User: Which surface of the Stress responsive A/B Barrel Domain from Bacteroidia does this nanobody cover?

Target: MIKHVVLFKFKKELEESARTKKLSELKQALDDLKNHIPELISIETGINANPQESYDLSLISEFKGWDELKAYVVHPEHQKVAVIIRKMLDERACVDYEV

Starting nanobody: EVQLLESGGGEVQPGGSLRLSCAASGFTFSTFYMSWYRQAPGKQREWVSTITTRGLTNYAESVKGRFTISRDNAKNTLYLQMSSLRAEDTAVYYCAALDIAKLNLSDILKPLEYYWGQGTLVTVKP

Here is the predicted structure of the unmutated complex.
């Protein structure tokens, strides 16, 4: 089993309310991927609630193996969300580990 | 040189069946993810189905249950068995190949780089 753990830091936007709305929409889009991508065993997203931290969104996901993670990455539904993230992204950190 | 050559397109009646083939050369077929895409006149190219190196299959909702993707690694050939065809399935169908060994998991947000065939026309009569 593979855990795919990602932290996203997004570019500063014009308005705080607009930024909050975009984060919520992105969280929903990521959570919905489980409904479309069979290789995705589980997905949990979290919006940062600690104003002292600089990263905005966490993603914790689980796959049977490396082949399933790769299938998830290339899946067209994931690619749709990846386009949105790429436009907003400042920094990304990722740890992939076996369990 | 990567080459992808589609065949098997043609005209069919609604409810009919076709089998598309894609002959591949110039790369190690068994190590690539293979996909079918289609493009109807005036529309964007849309994903139809993908088969991984291990044979995992995924389908667009619009074709699930009607289309079956398969591959024969010994013949370097990708197939799409289409059944219960409808007028909205009319399109040019493209074979696409992705070198999964070049997929960079540390930069998975970059656009995927596919190799494309020239396409084969499927026409479902109204």
């Amino acid at each position: 089993m593979i855990k795919h753990v990602v932290l996203f830091k997004f570019k500063k936007e014009l308005e705080e309310s607009a930024r909050t709305k975009k984060l919520s929409e992105l969280k929903q889009a990521l959570d919905d991927l489980k409904n479309h991508i069979p290789e995705l065993i589980s997905i949990e997203t979290g919006i940062n609630a600690n104003p002292q931290e600089s990263y905005d969104l966490s993603l914790i996901s689980e796959f049977k193996g490396w082949d399933e993670l790769k299938a998830y990455v290339v899946h067209p539904e994931h690619q749709k969300v990846a386009v949105i993230i790429r436009k907003m992204l400042d920094e990304r950190a990722c740890v992939d580990y076996e369990v | 040189e990567v080459q992808l050559l589609e065949s098997g397109g043609g005209e069919v009646q609604p409810g009919g069946s076709l089998r598309l083939s894609c002959a591949a050369s110039g790369f190690t077929f068994s190590t690539f993810y293979m996909s079918w895409y289609r493009q109807a006149p005036g529309k964007q190219r849309e994903w139809v189905s993908t088969i991984t190196t291990r044979g995992l299959t995924n389908y667009a909702e619009s074709v699930k249950g009607r289309f079956t993707i398969s591959r024969d690694n010994a013949k370097n050939t990708l197939y799409l068995q289409m059944s219960s065809l409808r007028a909205e399935d009319t399109a040019v169908y493209y074979c696409a190949a992705l070198d999964i060994a070049k997929l960079n998991l540390s930069d998975i947000l970059k656009p995927l780089e596919y190799y494309w065939g020239q396409g084969t026309l499927v026409t479902v009569k109204p």

Reply: It covers a mostly helical face. The binder's CDR2 meets an acidic patch of target Glu39, Asp67 and Glu68, while CDR3 lies across target Val73 and Val74 and reaches Arg86 and Arg92. Numbering is sequential along each chain, not by an antibody scheme. All structures and binding outcomes here are computed, not measured.

User: Taking this nanobody as the reference, what do isoleucine 108 to threonine and leucine 112 to valine do?

Reply: The pair is predicted to be harmless but no improvement, so the reference stays. Thr108 still touches target Val73 and now hydrogen-bonds to Arg92. The smaller Val112 remains against target Val74 and Gln79, adding a backbone hydrogen bond to the latter.

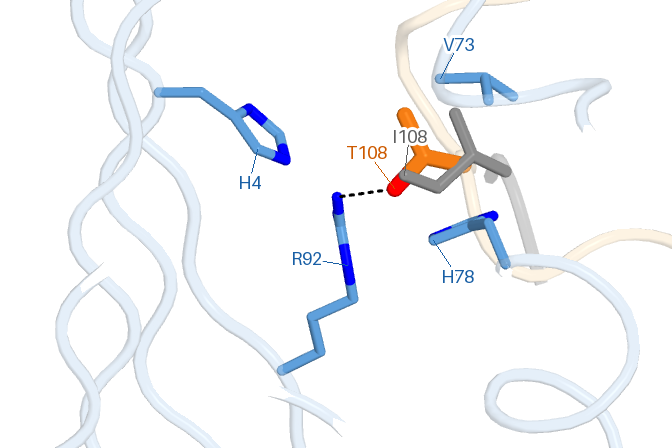
Isoleucine 108 to threonine, with the old side chain gray, the new one orange, and target His4, Val73, His78 and Arg92 blue. The close-ups each come from a single predicted structure, whose polar contacts are dashed; a bond that most other predictions lack is treated as absent in the text.

User: What about leucine 98 to tyrosine with leucine 103 to valine?

Reply: Computed binding goes down, and neither is kept. In CDR3, Tyr98 still meets target Val74, and Val103 retains target Lys70, Val73 and Val74. These unchanged partners do not explain the decline.

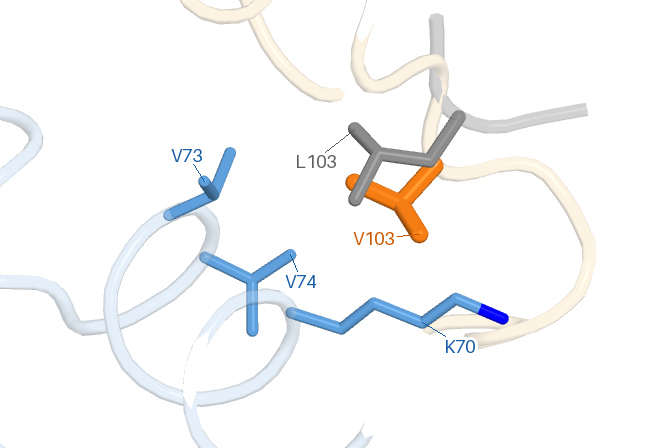
Leucine 103 to valine, beside target Lys70, Val73 and Val74.

User: And arginine 54 to lysine with isoleucine 108 to aspartate?

Reply: Predicted affinity increases, making this the reference. Asp108 turns a nonpolar contact with target Arg92 into a salt bridge, and binder Ser106 gains a backbone hydrogen bond to that arginine. Lys54 touches target Asp67 but gives up the salt bridges to Asp67 and Glu68. The new charge pair plausibly outweighs that loss, though neither substitution is tested alone.

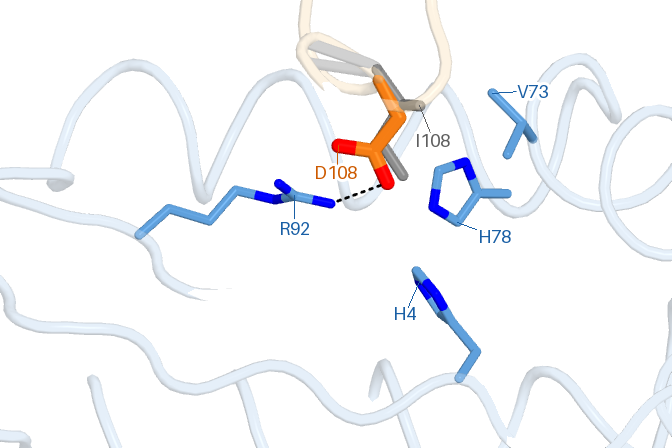
Isoleucine 108 to aspartate, near target His4, Val73, His78 and Arg92.

User: How do leucine 56 to isoleucine and lysine 110 to alanine fare?

Reply: They come out ahead in the prediction, and both join the reference. Leu56 touches only target Glu68, whereas Ile56, branching nearer the backbone, also meets Glu39 and Asp67. Binder position 110 only grazes target Gln79 and Arg86 either way. A snugger CDR2 may help, as may removing a positive charge near target Arg86.

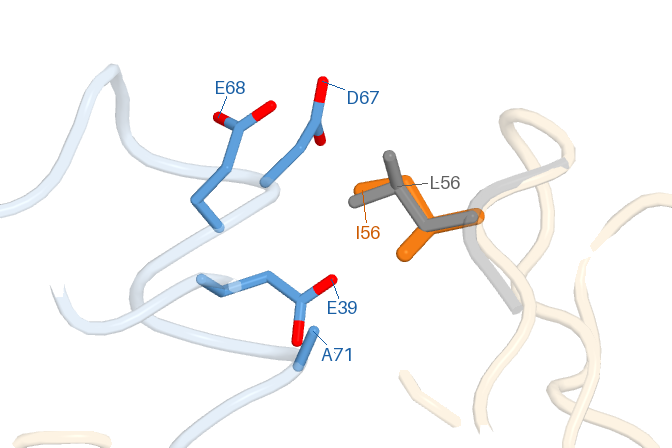
Leucine 56 to isoleucine, among target Glu39, Asp67, Glu68 and Ala71.

User: What follows from lysine 54 to arginine and aspartate 108 to proline?

Reply: Computed binding goes down sharply, so the reference holds. Arg54 regains a salt bridge to target Asp67, but uncharged Pro108 cannot form one with target Arg92. Binder Ser106 also loses its bond to that arginine, and binder Leu105 leaves target Val73, suggesting that proline's rigid ring distorts the loop.

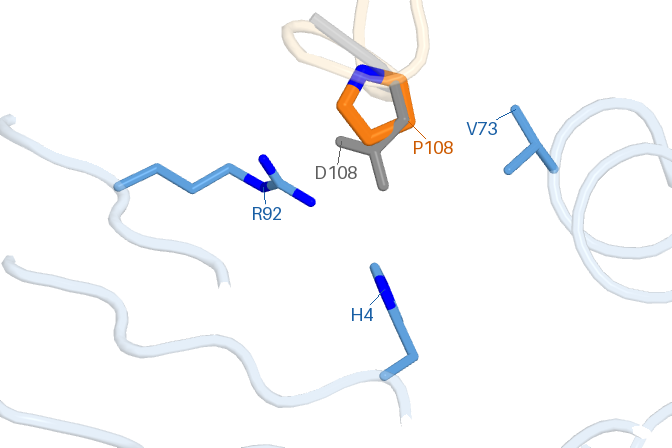
Aspartate 108 to proline, with target His4, Val73 and Arg92.

User: Suppose the step is isoleucine 56 to lysine and leucine 109 to tryptophan?

Reply: It comes out far behind in the prediction and is dropped. Lys56 trades isoleucine's broad fit on the acidic patch for a salt bridge to target Glu39. Leu109 rests on target Ala82 and Ile85, while Trp109 extends to Phe8, Leu30, Leu59, His78 and Arg92. Binder Asn58 and Leu105 lose contacts, so accommodating the large ring may unsettle the interface.

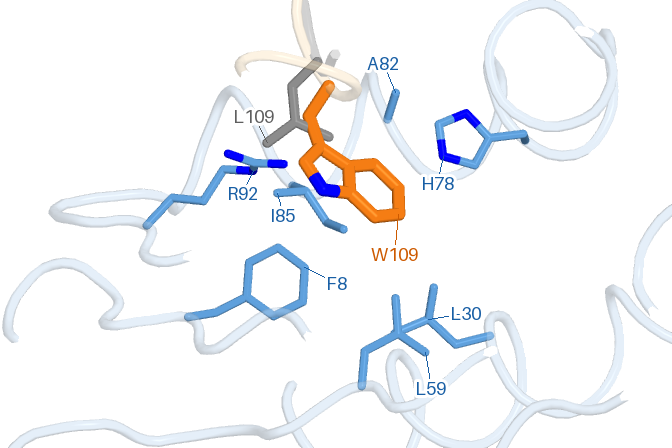
Leucine 109 to tryptophan, among target Phe8, Leu30, Leu59, Ala82 and Ile85.

User: What about leucine 98 to valine with aspartate 108 to glutamate?

Reply: This is expected to reduce affinity greatly, leaving the reference unchanged. The shorter Val98 loses target Val74. Glu108 keeps the salt bridge to target Arg92 and hydrogen-bonds to His4, so the lost hydrophobic contact is the more visible suspect, although glutamate's extra length could also matter.

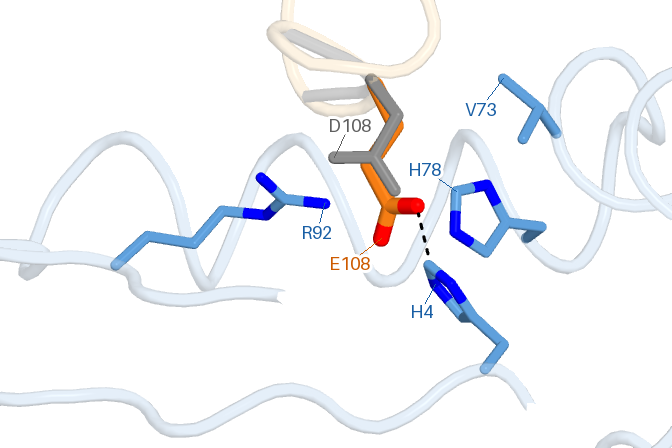
Aspartate 108 to glutamate, near target His4, Val73, His78 and Arg92.

User: And leucine 98 to isoleucine with aspartate 108 to tryptophan?

Reply: Predicted affinity decreases steeply, and both are discarded. Ile98 loses target Val74 despite matching leucine in size, which suggests that branching matters. Trp108 lies against target His4 and Val73 with no charge to offer Arg92. Binder Leu103 and Leu105 also lose contacts with the target's central valines.

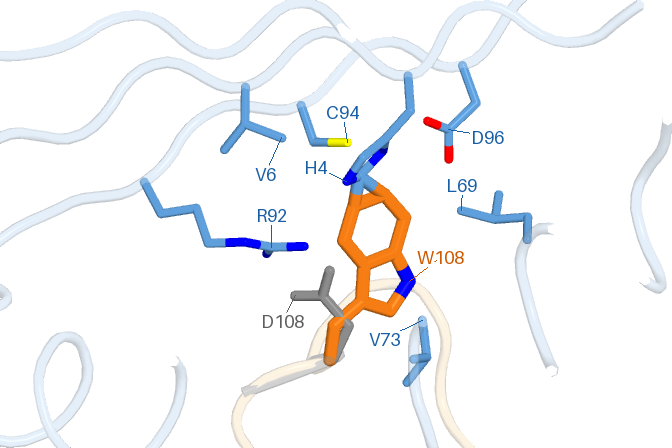
Aspartate 108 to tryptophan, with target His4, Val73, Arg92 and Asp96.

User: What happens with serine 106 to aspartate and leucine 112 to serine?

Reply: The pair is predicted to be very harmful and is not kept. Asp106 preserves the backbone bond to target Arg92. Small, polar Ser112 makes a backbone hydrogen bond to target Gln79 but no longer covers it or Val74, probably a poor exchange. Binder Ile56 also slips off target Glu39 and Glu68.

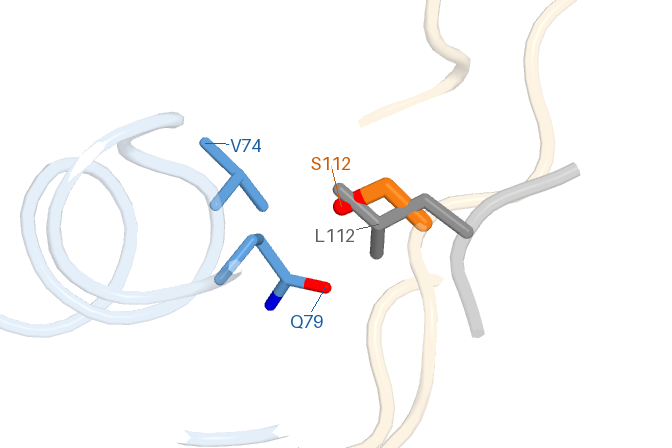
Leucine 112 to serine, beside target Val74 and Gln79.

User: How about leucine 98 to glycine and tyrosine 114 to arginine?

Reply: The design falls far behind in the prediction, so the reference stands. Gly98 has no side chain to reach target Val74, and Arg114 loses tyrosine's faint contact there. Binder Leu103 also leaves target Lys70 and Val74, consistent with a loosening of CDR3's hydrophobic cluster.

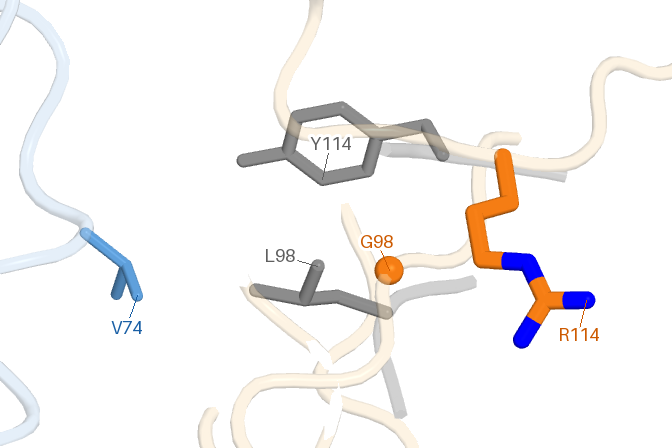
Leucine 98 to glycine and tyrosine 114 to arginine, with target Val74.

User: What do asparagine 58 to histidine and leucine 112 to tryptophan do?

Reply: They are expected to reduce affinity and are left out. His58 keeps asparagine's hydrogen bond to target Glu39 and contact with His75, adding Pro38. Trp112 adds target Val73 to leucine's partners. Binder Ile56 loses target Glu68, but contacts mostly grow and do not readily explain the result.

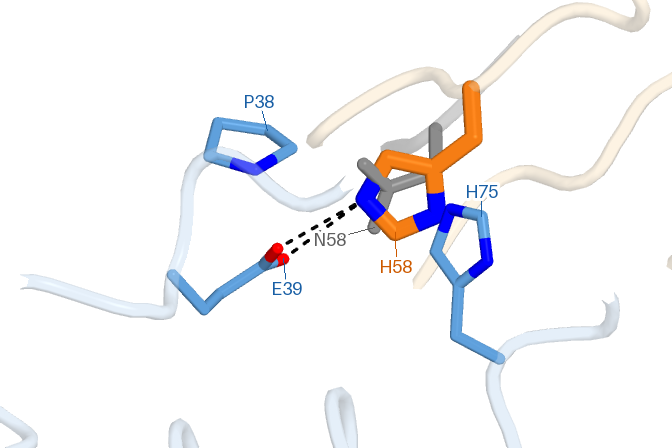
Asparagine 58 to histidine, near target Pro38, Glu39 and His75.

User: And aspartate 108 to lysine with tyrosine 114 to glutamine?

Reply: Computed binding goes down a long way, and the reference stays. Lys108 finds a salt bridge with target Asp96 but puts a positive charge beside Arg92, likely replacing attraction with repulsion. Gln114 no longer brushes target Val74, and binder Ile56 and Asn58 both lose target Glu39.

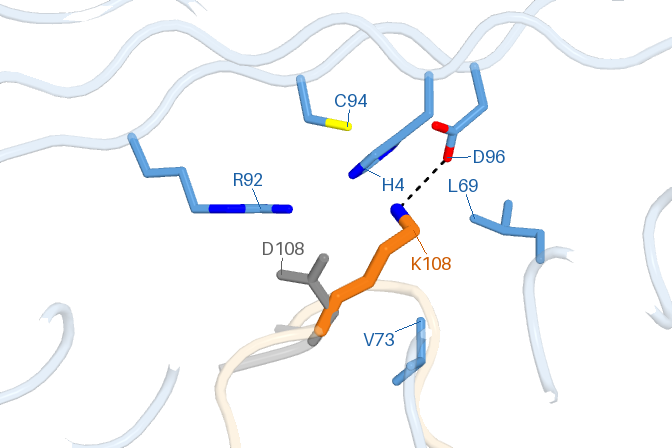
Aspartate 108 to lysine, with target His4, Val73, Arg92 and Asp96.

User: What comes of threonine 57 to isoleucine and alanine 101 to glutamate?

Reply: This step is expected to enhance affinity and becomes the reference. Neither position 57 in CDR2 nor 101 in CDR3 touches the target consistently, before or after, so direct contacts leave the gain unexplained.

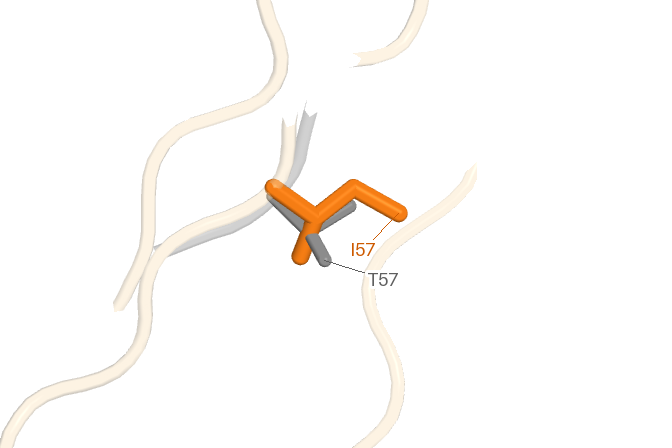
Threonine 57 to isoleucine, with no target residue close enough to draw.

User: How do leucine 105 to threonine and leucine 109 to phenylalanine fare?

Reply: Predicted affinity decreases, so both leucines stay. Thr105 shifts from target Lys70 to Leu69 and gains a backbone hydrogen bond to Arg92. Phe109 adds target Phe8, His78 and Arg92 but loses the backbone bond to Arg86. The extra aromatic contact may not repay the altered fit.

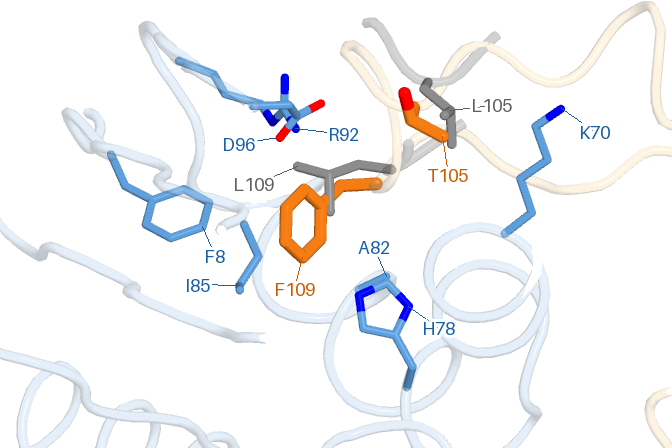
Leucine 109 to phenylalanine and leucine 105 to threonine, among target Phe8, Lys70, Ala82, Ile85 and Arg92.

User: What about lysine 54 to arginine with leucine 105 to valine?

Reply: The combination is predicted to be harmful and is set aside. Arg54 adds a salt bridge to target Asp67, and Val105 meets target Leu69 and Val73 as well as Lys70. These added contacts do not account for the decline.

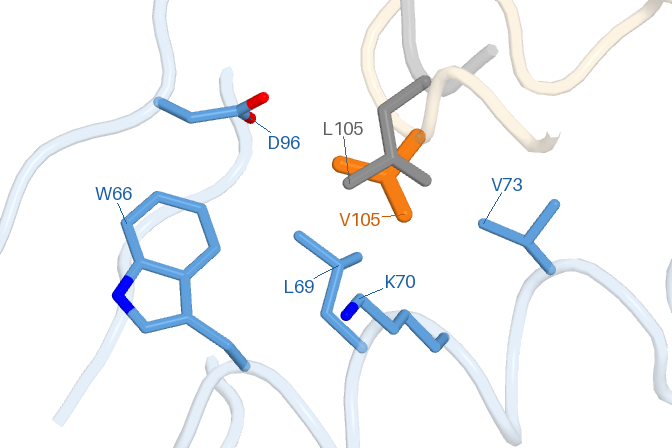
Leucine 105 to valine, beside target Trp66, Leu69, Lys70 and Val73.

User: And lysine 54 to arginine with isoleucine 56 to leucine?

Reply: This comes out behind in the prediction, and the reference holds. Arg54 again bridges to target Asp67, but Leu56 keeps only target Glu68, losing Glu39, Asp67 and Ala71. Close fit may matter more on this patch than another charge pair.

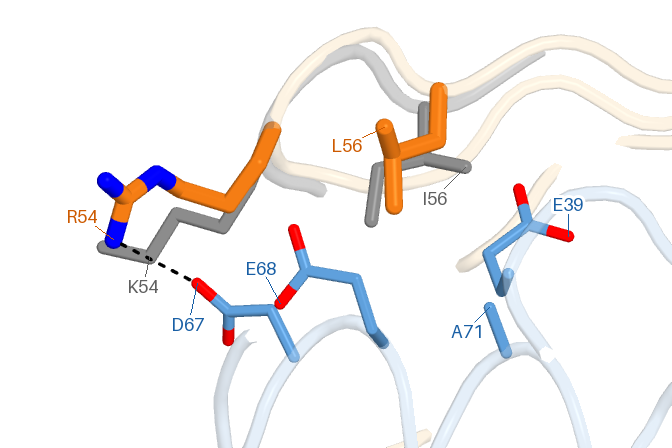
Isoleucine 56 to leucine and lysine 54 to arginine, with target Glu39, Asp67, Glu68 and Ala71.

User: Which design is best overall?

Reply: The reference carrying Lys54, Ile56, Ile57, Glu101, Asp108 and Ala110 comes out far ahead of the start in the prediction, with a confidently modelled interface.

Its sequence: EVQLLESGGGEVQPGGSLRLSCAASGFTFSTFYMSWYRQAPGKQREWVSTITTKGIINYAESVKGRFTISRDNAKNTLYLQMSSLRAEDTAVYYCAALDIEKLNLSDDLAPLEYYWGQGTLVTVKP

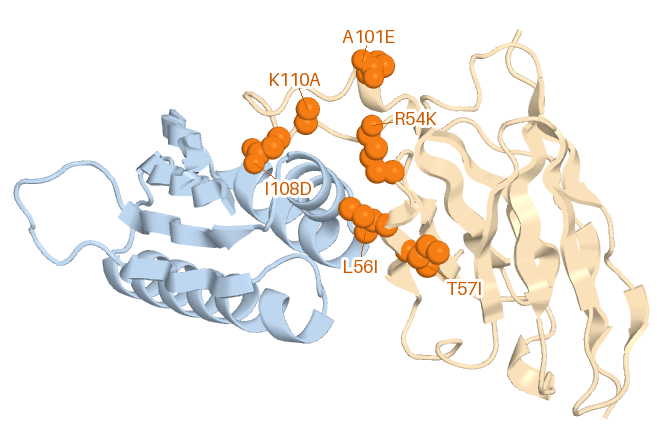
The whole final complex, with the target pale blue, the binder pale orange, and side chains that differ from the start as orange spheres.

User: What does this target want from a binder?

Reply: Substitutions come in pairs, so preferences at single positions are inferences. The predictions favor a hydrophobic center, with binder Tyr33, Leu98, Leu103 and Leu112 around target Val73 and Val74. Flanking it, binder Trp47 meets target His75 and Pro76, binder Leu105 meets target Lys70, and binder Leu109 meets target Ala82 and Ile85.

At target Arg92, they favor a short acidic side chain, binder Asp108, supported by the backbone of Ser106. On the acidic patch, they favor binder Lys54, a closely fitting Ile56 and a hydrogen-bonding Asn58.

They disfavor designs that replace binder Leu98, put serine at 112, place aromatic rings at 109 or 112, or exchange Asp108 for something rigid, longer or positive. Extra contacts and salt bridges alone do not reliably raise predicted affinity; the favored designs keep target Val74 covered while pairing Arg92 with aspartate.